# An antibody Fv against a bacterial glutaredoxin family protein

The starting design is an antibody Fv that sits across a helix near the C-terminus of its target, a bacterial glutaredoxin family protein. All structures and binding effects here come from computation, and none has been measured.

Target sequence: MTDKPYTKLTVYSSTWCGDCRVAKKFLEEHGVDYELIEIDKDPAAAELLEAKTGKRGIPYFVLDDERWVRAYIPKQGFDREGMAELLGVEDS

Starting design: VH: EVQLQESGPGLVKPSETLSLTCTVSGFSLLPASVSWVRQPPGKGLEWLGVMDPWDRASYNSVFKSRLTISKDNSKNQVSLKLSSVTAADTAVYYCARMYISSGKFNYWGQGTLVTVSS VL: DIVLTQSPDSLAVSLGERATINCRASESLYSKGYNRLHWFQQKPGQPPKLLIYRASNRASGIPDRFSGSGSRTDFTLTISSLQAEDVAVYYCHQALRPPYTFGGGTKVEIK

A model of the two together, with the target as the first chain:
């Protein structure tokens, strides 16, 4: 639980997404490196997200290009506590 | 709304395998740590093991040789198997989402009594 | 494995009086700025309920009469003015490393 079991994080986001801005701020506050994909600017990425998850819900976190994790709770927003646990960061 | 519900046979014969399922709703299992905890009648809480977000199980050393925890993310289920049971394994079995890092939130199922009897 | 030793095993306290429960860990529970010790309340027929997380923080909805203190190996749960609904068994729990053990419990009763 305390060791980081991944090497790469990719964030599926859009430029207009409020929950995604909260997610990015969370990652930056904890010093977590990530690659950013903005699906409103990248149609192929939007298609891949839909193929992998069944819809275009964002933010989505992809770990090591293979583990697709919904980073939001429908109607509640960014899943801050769940992502802190997943990424092994200490959130106050 | 976060919910966890234990299910499985309430009666298990000695020497057989106790098998329980925890079905979750209101959260994704993928980022979650789900623990199994039991409580023999009139006794304290015994932590059995955890399934972490990375599909790694950790077990209480007392039970490690008999205990398997597994999960099926597509069904939102975490399963417990305890082999070679005796009357000492009679207990209420709980599954719980415990936030290991923060400790700030904690969600428990209602528990299910498993009786080991002939 | 980290052993948590609670004392006393049981105590009887008059309504409105202070109840004090101790938990001692076999090794320090302090890591990365936090004590990884939590307190739970369990009433008969119910699952445990979180009271205090990270040694001293009240969980949501927990009355002000519950407080936690201590650090590293020695921790205390205090109920400043015992109410009838506080009759329960109280457990400490460590989340430093697996196995994530519980203390043996302390039964609190009305004197």
């Amino acid at each position: 639980m305390t060791d980081k079991p991944y090497t790469k994080l990719t964030v599926y986001s859009s430029t207009w997404c409020g929950d995604c801005r909260v997610a990015k701020k969370f990652l930056e506050e904890h010093g977590v490196d990530y690659e950013l994909i903005e699906i409103d600017k990248d149609p192929a990425a939007a298609e891949l997200l839909e193929a992998k998850t069944g819809k275009r819900g964002i933010p989505y976190f992809v770990l090591d290009d293979e583990r697709w994790v919904r980073a939001y709770i429908p109607k509640q927003g960014f899943d801050r506590e769940g992502m802190a646990e997943l990424l092994g960061v200490e959130d106050s | 709304e976060v919910q966890l519900q234990e299910s499985g046979p309430g009666l298990v014969k000695p020497s057989e395998t106790l098998s329980l399922t925890c079905t979750v709703s209101g959260f994704s299992l993928l980022p979650a740590s789900v623990s199994w905890v039991r409580q023999p009648p009139g006794k304290g809480l015994e932590w059995l093991g955890v399934m972490d977000p990375w599909d790694r199980a950790s077990y209480n050393s007392v039970f490690k040789s008999r205990l398997t925890i597994s999960k099926d993310n597509s069904k939102n289920q975490v399963s417990l198997k305890l082999s070679s049971v005796t009357a000492a394994d009679t207990a209420v079995y709980y599954c719980a989402r415990m936030y290991i890092s923060s400790g700030k939130f904690n969600y428990w199922g209602q528990g299910t009594l498993v009786t080991v009897s002939s | 494995d980290i052993v948590l030793t609670q004392s006393p095993d049981s105590l009887a306290v008059s309504l409105g009086e202070r109840a004090t429960i101790n938990c001692r860990a076999s090794e320090s529970l302090y890591s990365k700025g936090y004590n990884r010790l939590h307190w739970f309340q369990q009433k008969p027929g119910q699952p445990p309920k979180l009271l205090i997380y990270r040694a001293s923080n009240r969980a949501s909805g927990i009355p002000d009469r519950f407080s936690g203190s201590g650090s590293r190996t020695d921790f205390t749960l205090t109920i400043s003015s015992l109410q009838a609904e506080d009759v329960a068994v109280y457990y400490c729990h460590q989340a430093l490393r697996p196995p994530y053990t519980f203390g043996g419990g302390t039964k609190v009763e009305i004197k």

Residues are numbered sequentially along each chain, without an antibody numbering scheme. Heavy-chain CDR-H1 and CDR-H3 meet the target helix, which runs through E81 to L86, with CDR-H1 also touching V69 on a nearby strand. From CDR-H2, heavy-chain W54 lies against target P5, Y6, L63, R67 and L86. Light-chain R36 and R54 form salt bridges with E90 in the target's tail.

Each mutant is built on the best design so far, called the reference, and compared with it.

## Along the target helix

The first mutation is heavy-chain P31→V, replacing a proline that rests on target V69 and M83. At first pass, the model suggests that it helps binding. The valine lies against target G82 and M83, and heavy-chain S101 gains a hydrogen bond to target E85. Some contacts disappear, including the salt bridge from heavy-chain D55 to target R67. Glycine leaves the helix surface exposed, so a branched hydrophobic side chain may fit well there. V31 joins the reference.

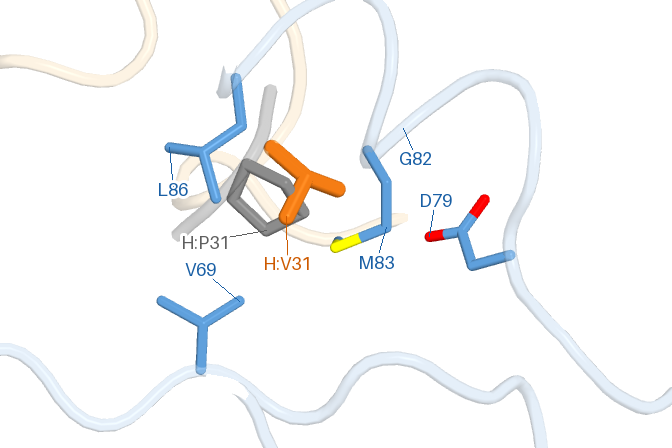
Heavy-chain P31→V near target V69, G82 and M83, with the old side chain in gray, the new one in orange and target residues in blue. Dashes in these pictures mark polar contacts in a single prediction; the description keeps to bonds found in a majority of the models.

Heavy-chain I100→L changes a CDR-H3 residue whose backbone hydrogen-bonds to target E85. Introduced into this binder, it has little predicted effect on binding. Leucine keeps the backbone bond, which needs no particular side chain, although heavy-chain Y99 loses touch with E85. The reference keeps I100.

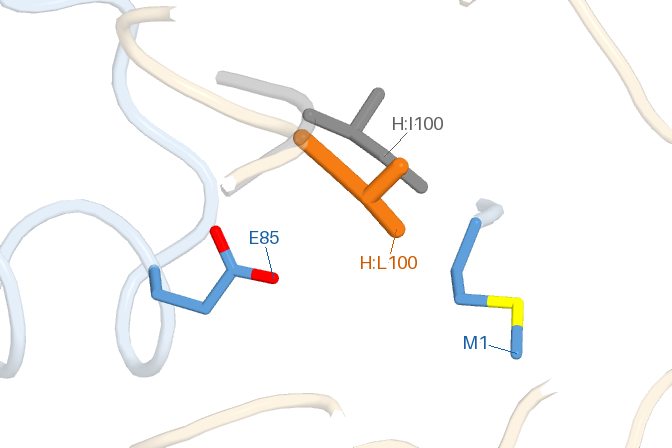
Heavy-chain I100→L, shown with target M1 and E85.

## CDR-H2, CDR-H3 and the target's two ends

The next mutant combines heavy-chain R56→N and F105→Y. The arginine only grazes target M1, D3 and P5, while the phenylalanine leans on target E81. The modelled interface is likely worse than the reference's. N56 makes no lasting contact, Y105 still meets E81, and heavy-chain S101 loses a hydrogen bond to target E85. Removing a positive charge near an acidic target could matter, as could the added hydroxyl, but the effects cannot be separated. Neither mutation is kept.

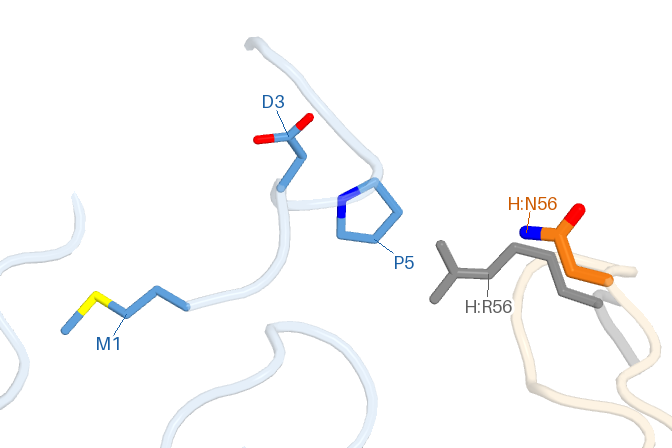
Heavy-chain R56→N beside target M1, D3 and P5.

Heavy-chain S101→D replaces a serine that hydrogen-bonds to target E85 through both backbone and side chain. In the prediction, this seems to hurt binding. The aspartate loses those bonds and sits close to target E90. Repulsion between the carboxylates is a likely reason, and serine stays.

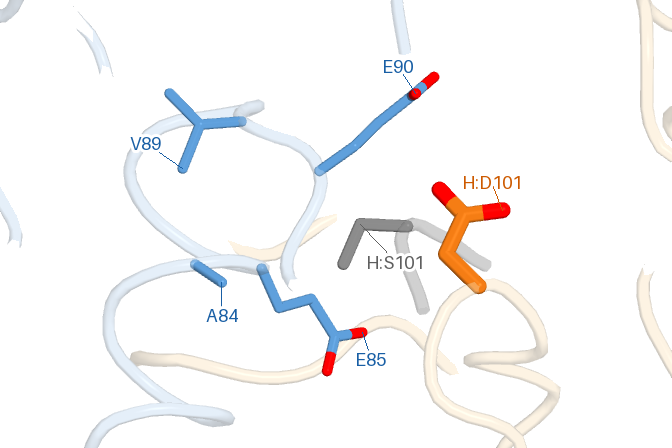
Heavy-chain S101→D among target A84, E85, V89 and E90.

Heavy-chain D52→M and F105→N arrive together. The aspartate touches target M1, and the phenylalanine lies against target E81. The pair is predicted to impair binding severely. The model cannot place this mutant reliably, so there are no new contacts to read. Losing a polar group in CDR-H2 or an aromatic ring in CDR-H3 could unsettle either loop, and both mutations are dropped.

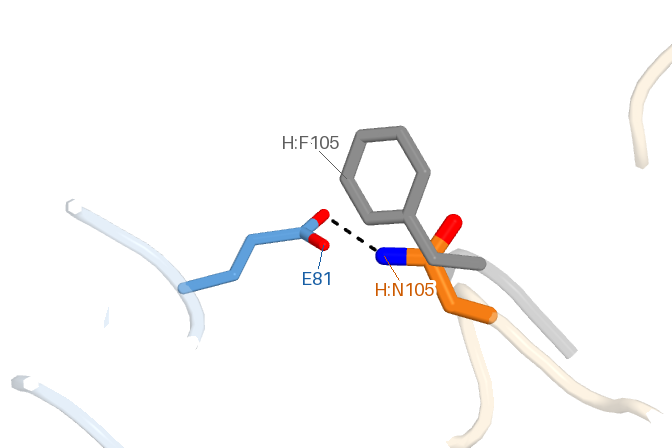
Heavy-chain F105→N, shown with target E81.

Heavy-chain V50→A trims a side chain that barely reaches target M1. The computed interface likely falls below that of the reference. Alanine has no steady contact with the target, but so marginal a loss hardly explains the result. Valine may help support the surrounding loops, and it is retained.

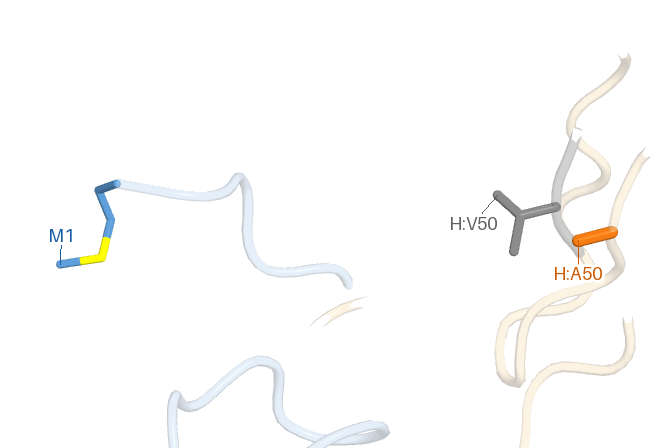
Heavy-chain V50→A near target M1.

## The helix face, the hydrophobic patch and the tail

One mutant pairs heavy-chain A32→F with light-chain R36→K. The alanine has no regular contact with the target, whereas the arginine rests against target E90 and forms a salt bridge with it. A first look at the prediction suggests that the pair helps binding.

F32 now lies across target E81, G82 and E85, and K36 preserves the salt bridge. The backbone of heavy-chain L30 also bonds to target R67, and light-chain K32 touches target E90 again. A flat ring suits the open surface over a glycine and can rest on the nonpolar stems of glutamates. That is a plausible source of the gain, though neither mutation is tested alone. Both enter the reference.

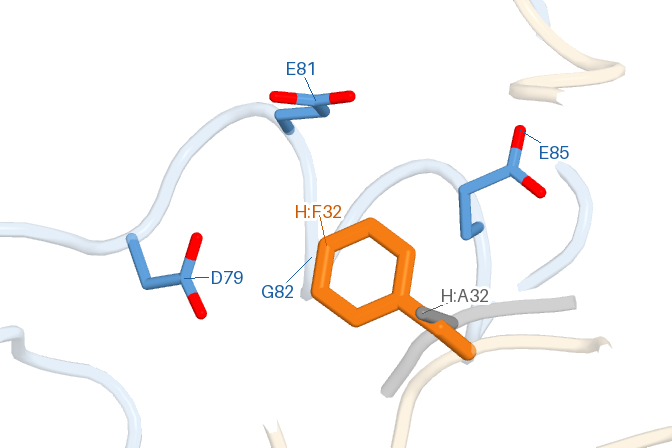
Heavy-chain A32→F with target D79, E81, G82 and E85.

Next come heavy-chain W54→I and light-chain Y34→F. The tryptophan covers target P5, Y6, L63, R67 and L86 and hydrogen-bonds to the L86 backbone, while the tyrosine touches target E90. Together, the mutations are expected to weaken binding sharply. No trustworthy pose emerges. Isoleucine has neither the breadth of tryptophan nor its ring NH, which may be the problem, but the lost tyrosine hydroxyl could contribute too. The reference is unchanged.

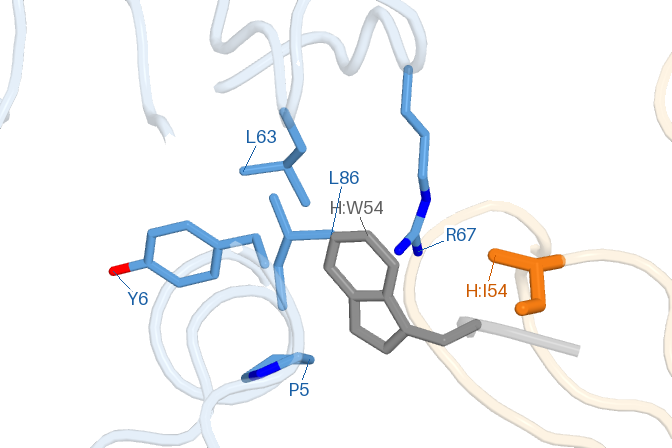
Heavy-chain W54→I with target P5, Y6, L63, R67 and L86.

Heavy-chain P53→E is combined with heavy-chain S101→E. The proline sits against target L86 and makes a backbone hydrogen bond to target R67, and the serine's backbone bonds to target E85. The predicted interface is likely far worse than the reference's, and the model finds no convincing placement. Glutamate at 101 may meet the same repulsion as aspartate, while glutamate at 53 would put a charge against a leucine and loosen the loop. Both are discarded.

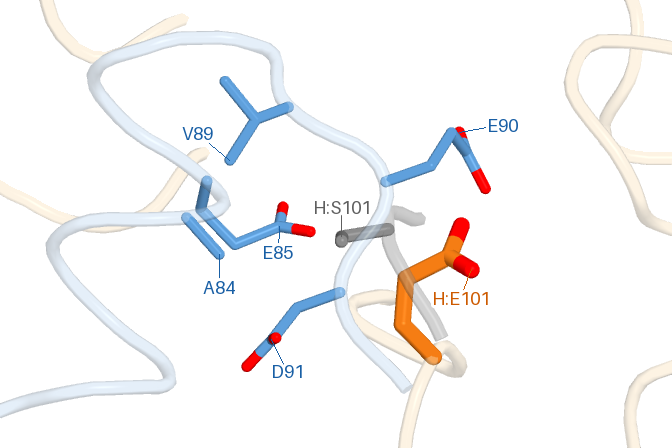
Heavy-chain S101→E near target E85, E90 and D91, with the mutant laid onto the reference's pose.

## CDR-H1 and CDR-H3 around the acidic surface

Heavy-chain I100→L returns, now in a reference carrying heavy-chain F32 and light-chain K36. The isoleucine still bonds to target E85 through its backbone. This time the model indicates that the mutation hurts binding badly. Leucine keeps that bond and touches target M1, but heavy-chain W54 loses both its packing and its hydrogen bond with target L86, and light-chain K32 leaves target E90. The newer interface may have less room to accommodate leucine's shape. I100 stays, and the lesson is that a swap tolerated in one background needs checking in the next.

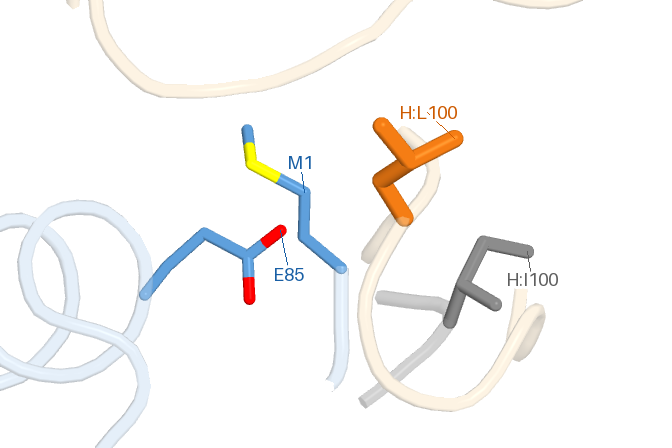
Heavy-chain I100→L with target M1 and E85, the reference binder laid onto the mutant's pose.

Heavy-chain F32→L and F105→Y alter two rings, the first spanning target E81, G82 and E85 and the second touching E81. In this binder, they are predicted to impair binding. L32 reaches only E85, Y105 remains on E81, and heavy-chain L30 loses its bond to target R67. Reduced coverage of the helix could explain the decline. However, Y105 also appears in an earlier mutant that fares worse, so it may share the blame. Both phenylalanines remain.

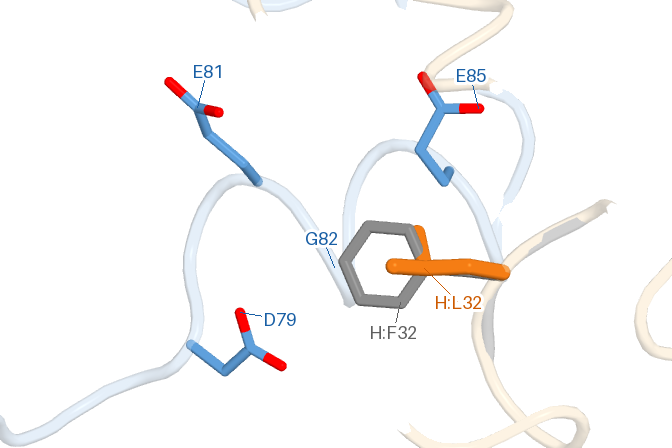
Heavy-chain F32→L beside target E81, G82 and E85.

Heavy-chain V31→L lengthens the side chain resting on target G82 and M83. The modelled interface is likely about equal to the reference's. Leucine holds those contacts and reaches target L86 as well, with no clear benefit. The site seems to accept either branched hydrophobic residue, and valine is carried on.

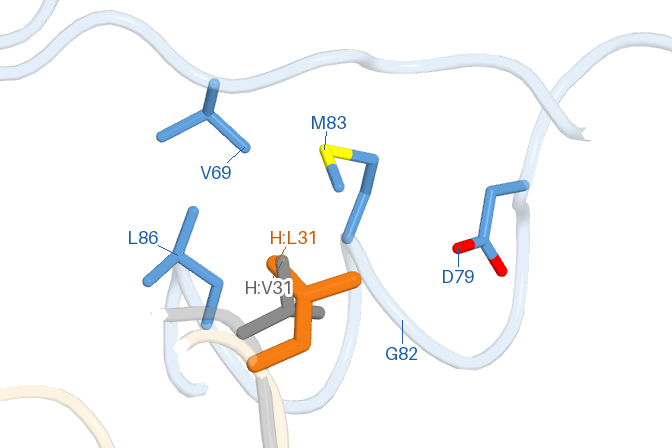
Heavy-chain V31→L near target G82, M83 and L86.

Heavy-chain S102→E replaces a serine that only brushes target D91. On the model's reading, this seems to hurt binding greatly. The glutamate presses against target E81 and D91, bringing its negative charge close to that of D91. Light-chain Y34 also moves from target E90 to S92. Charge repulsion probably outweighs the added contact, and the mutation is rejected.

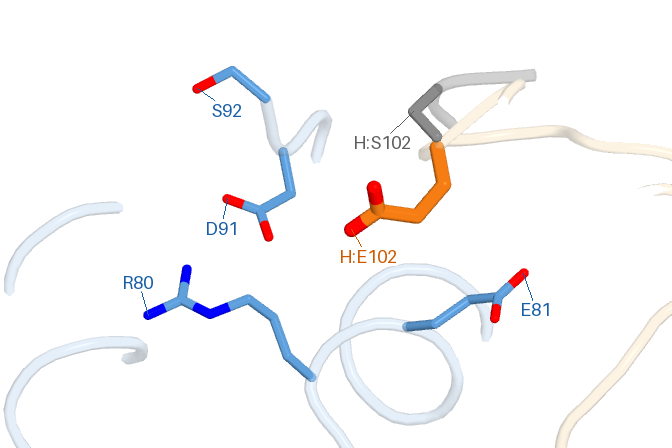
Heavy-chain S102→E with target R80, E81, D91 and S92.

Heavy-chain Y99→H changes a ring that lies on target E81 and E85 and hydrogen-bonds to the E81 backbone. Introduced here, it is predicted to improve binding. Histidine keeps the packing and bonds to the E81 side chain instead. Heavy-chain S102 gains a hydrogen bond to E81 and a backbone bond to E85. The smaller ring can donate a bond to the carboxylate and may let the loop settle closer. H99 becomes part of the reference.

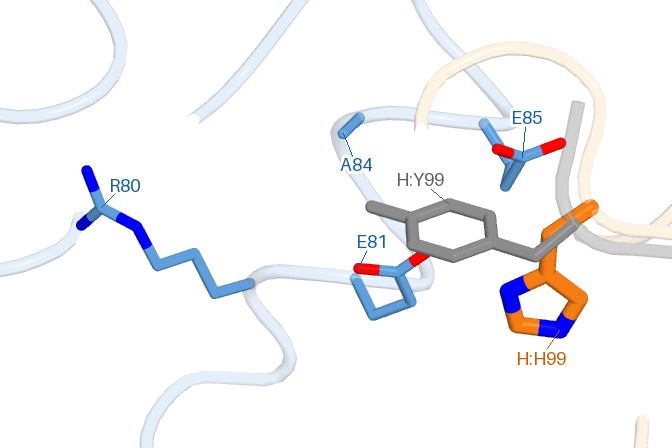
Heavy-chain Y99→H with target R80, E81, A84 and E85.

## The heavy-chain loops across the site

Heavy-chain V31→P and F32→A restore the starting CDR-H1. In the reference, the valine touches target G82 and M83, and the phenylalanine touches G82 and E85. The computed interface is likely much worse than the reference's. Proline still meets G82 and M83, but alanine makes no stable contact, and heavy-chain H99 and S102 both lose their bonds to target E81. New contacts nearby, such as heavy-chain S28 with target R70, evidently do not compensate. This suggests that V31 and F32, as a pair, help position CDR-H3, and both are kept.

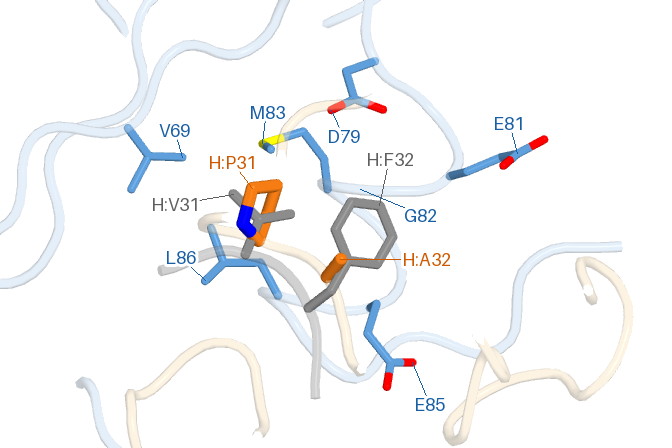
Heavy-chain V31→P and F32→A with target V69, E81, G82, M83 and E85.

Heavy-chain W54→M is paired with heavy-chain H99→Y. The tryptophan spans the patch around target L63 and L86, and the histidine bonds to target E81 while resting on E81 and E85. The prediction suggests a large loss of binding. The binder shifts, M54 touches only target R67, and heavy-chain P53 loses its hold on R67 and L86. Y99 keeps the same kinds of contact as histidine, and heavy-chain R97 gains a salt bridge with E81. The uncovered patch is a likely cause, though undoing H99 probably costs something too. Neither mutation is adopted.

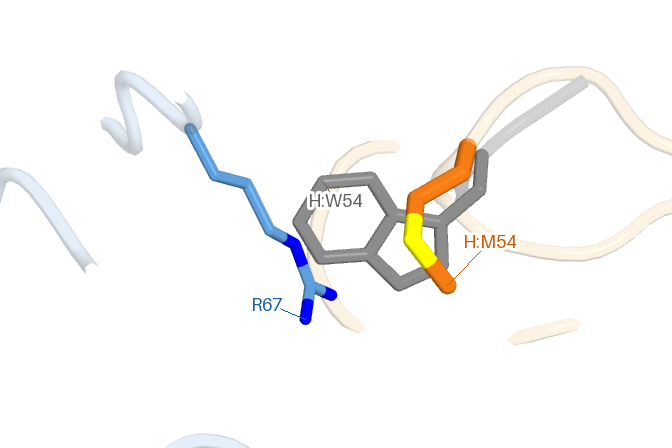
Heavy-chain W54→M near target R67, with the reference binder laid onto the mutant's pose.

## What this target wants from a binder

The best design carries heavy-chain P31→V, A32→F and Y99→H, plus light-chain R36→K. Its interface is modelled with confidence, and it is predicted to bind far better than the starting design.

Final design: VH: EVQLQESGPGLVKPSETLSLTCTVSGFSLLVFSVSWVRQPPGKGLEWLGVMDPWDRASYNSVFKSRLTISKDNSKNQVSLKLSSVTAADTAVYYCARMHISSGKFNYWGQGTLVTVSS VL: DIVLTQSPDSLAVSLGERATINCRASESLYSKGYNKLHWFQQKPGQPPKLLIYRASNRASGIPDRFSGSGSRTDFTLTISSLQAEDVAVYYCHQALRPPYTFGGGTKVEIK

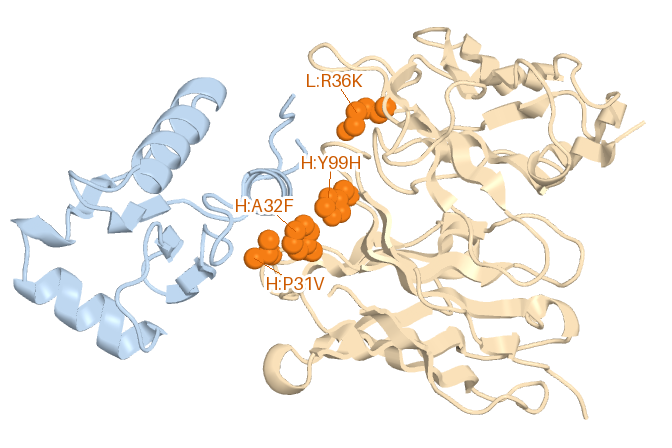
The final complex, with the target in pale blue, the binder in pale orange and the side chains that differ from the start as orange spheres.

The predictions favor hydrophobic cover over target G82 and M83, with valine or leucine at heavy-chain 31 and phenylalanine beside it at 32. They also favor keeping heavy-chain P53 and W54 on the patch around target R67 and L86, although those positions are changed only alongside others.

Around target E81 and E85, the preferred residues offer hydrogen bonds without negative charge: histidine at heavy-chain 99 and serines at 101 and 102. Heavy-chain V50, I100 and F105 are best left in place. Target E90 is met by positive side chains, light-chain K36 and R54, in the best model.

The predictions argue against acidic residues at heavy-chain 101 or 102, smaller replacements for W54, and assuming that a conservative swap stays harmless once the rest of the interface has changed.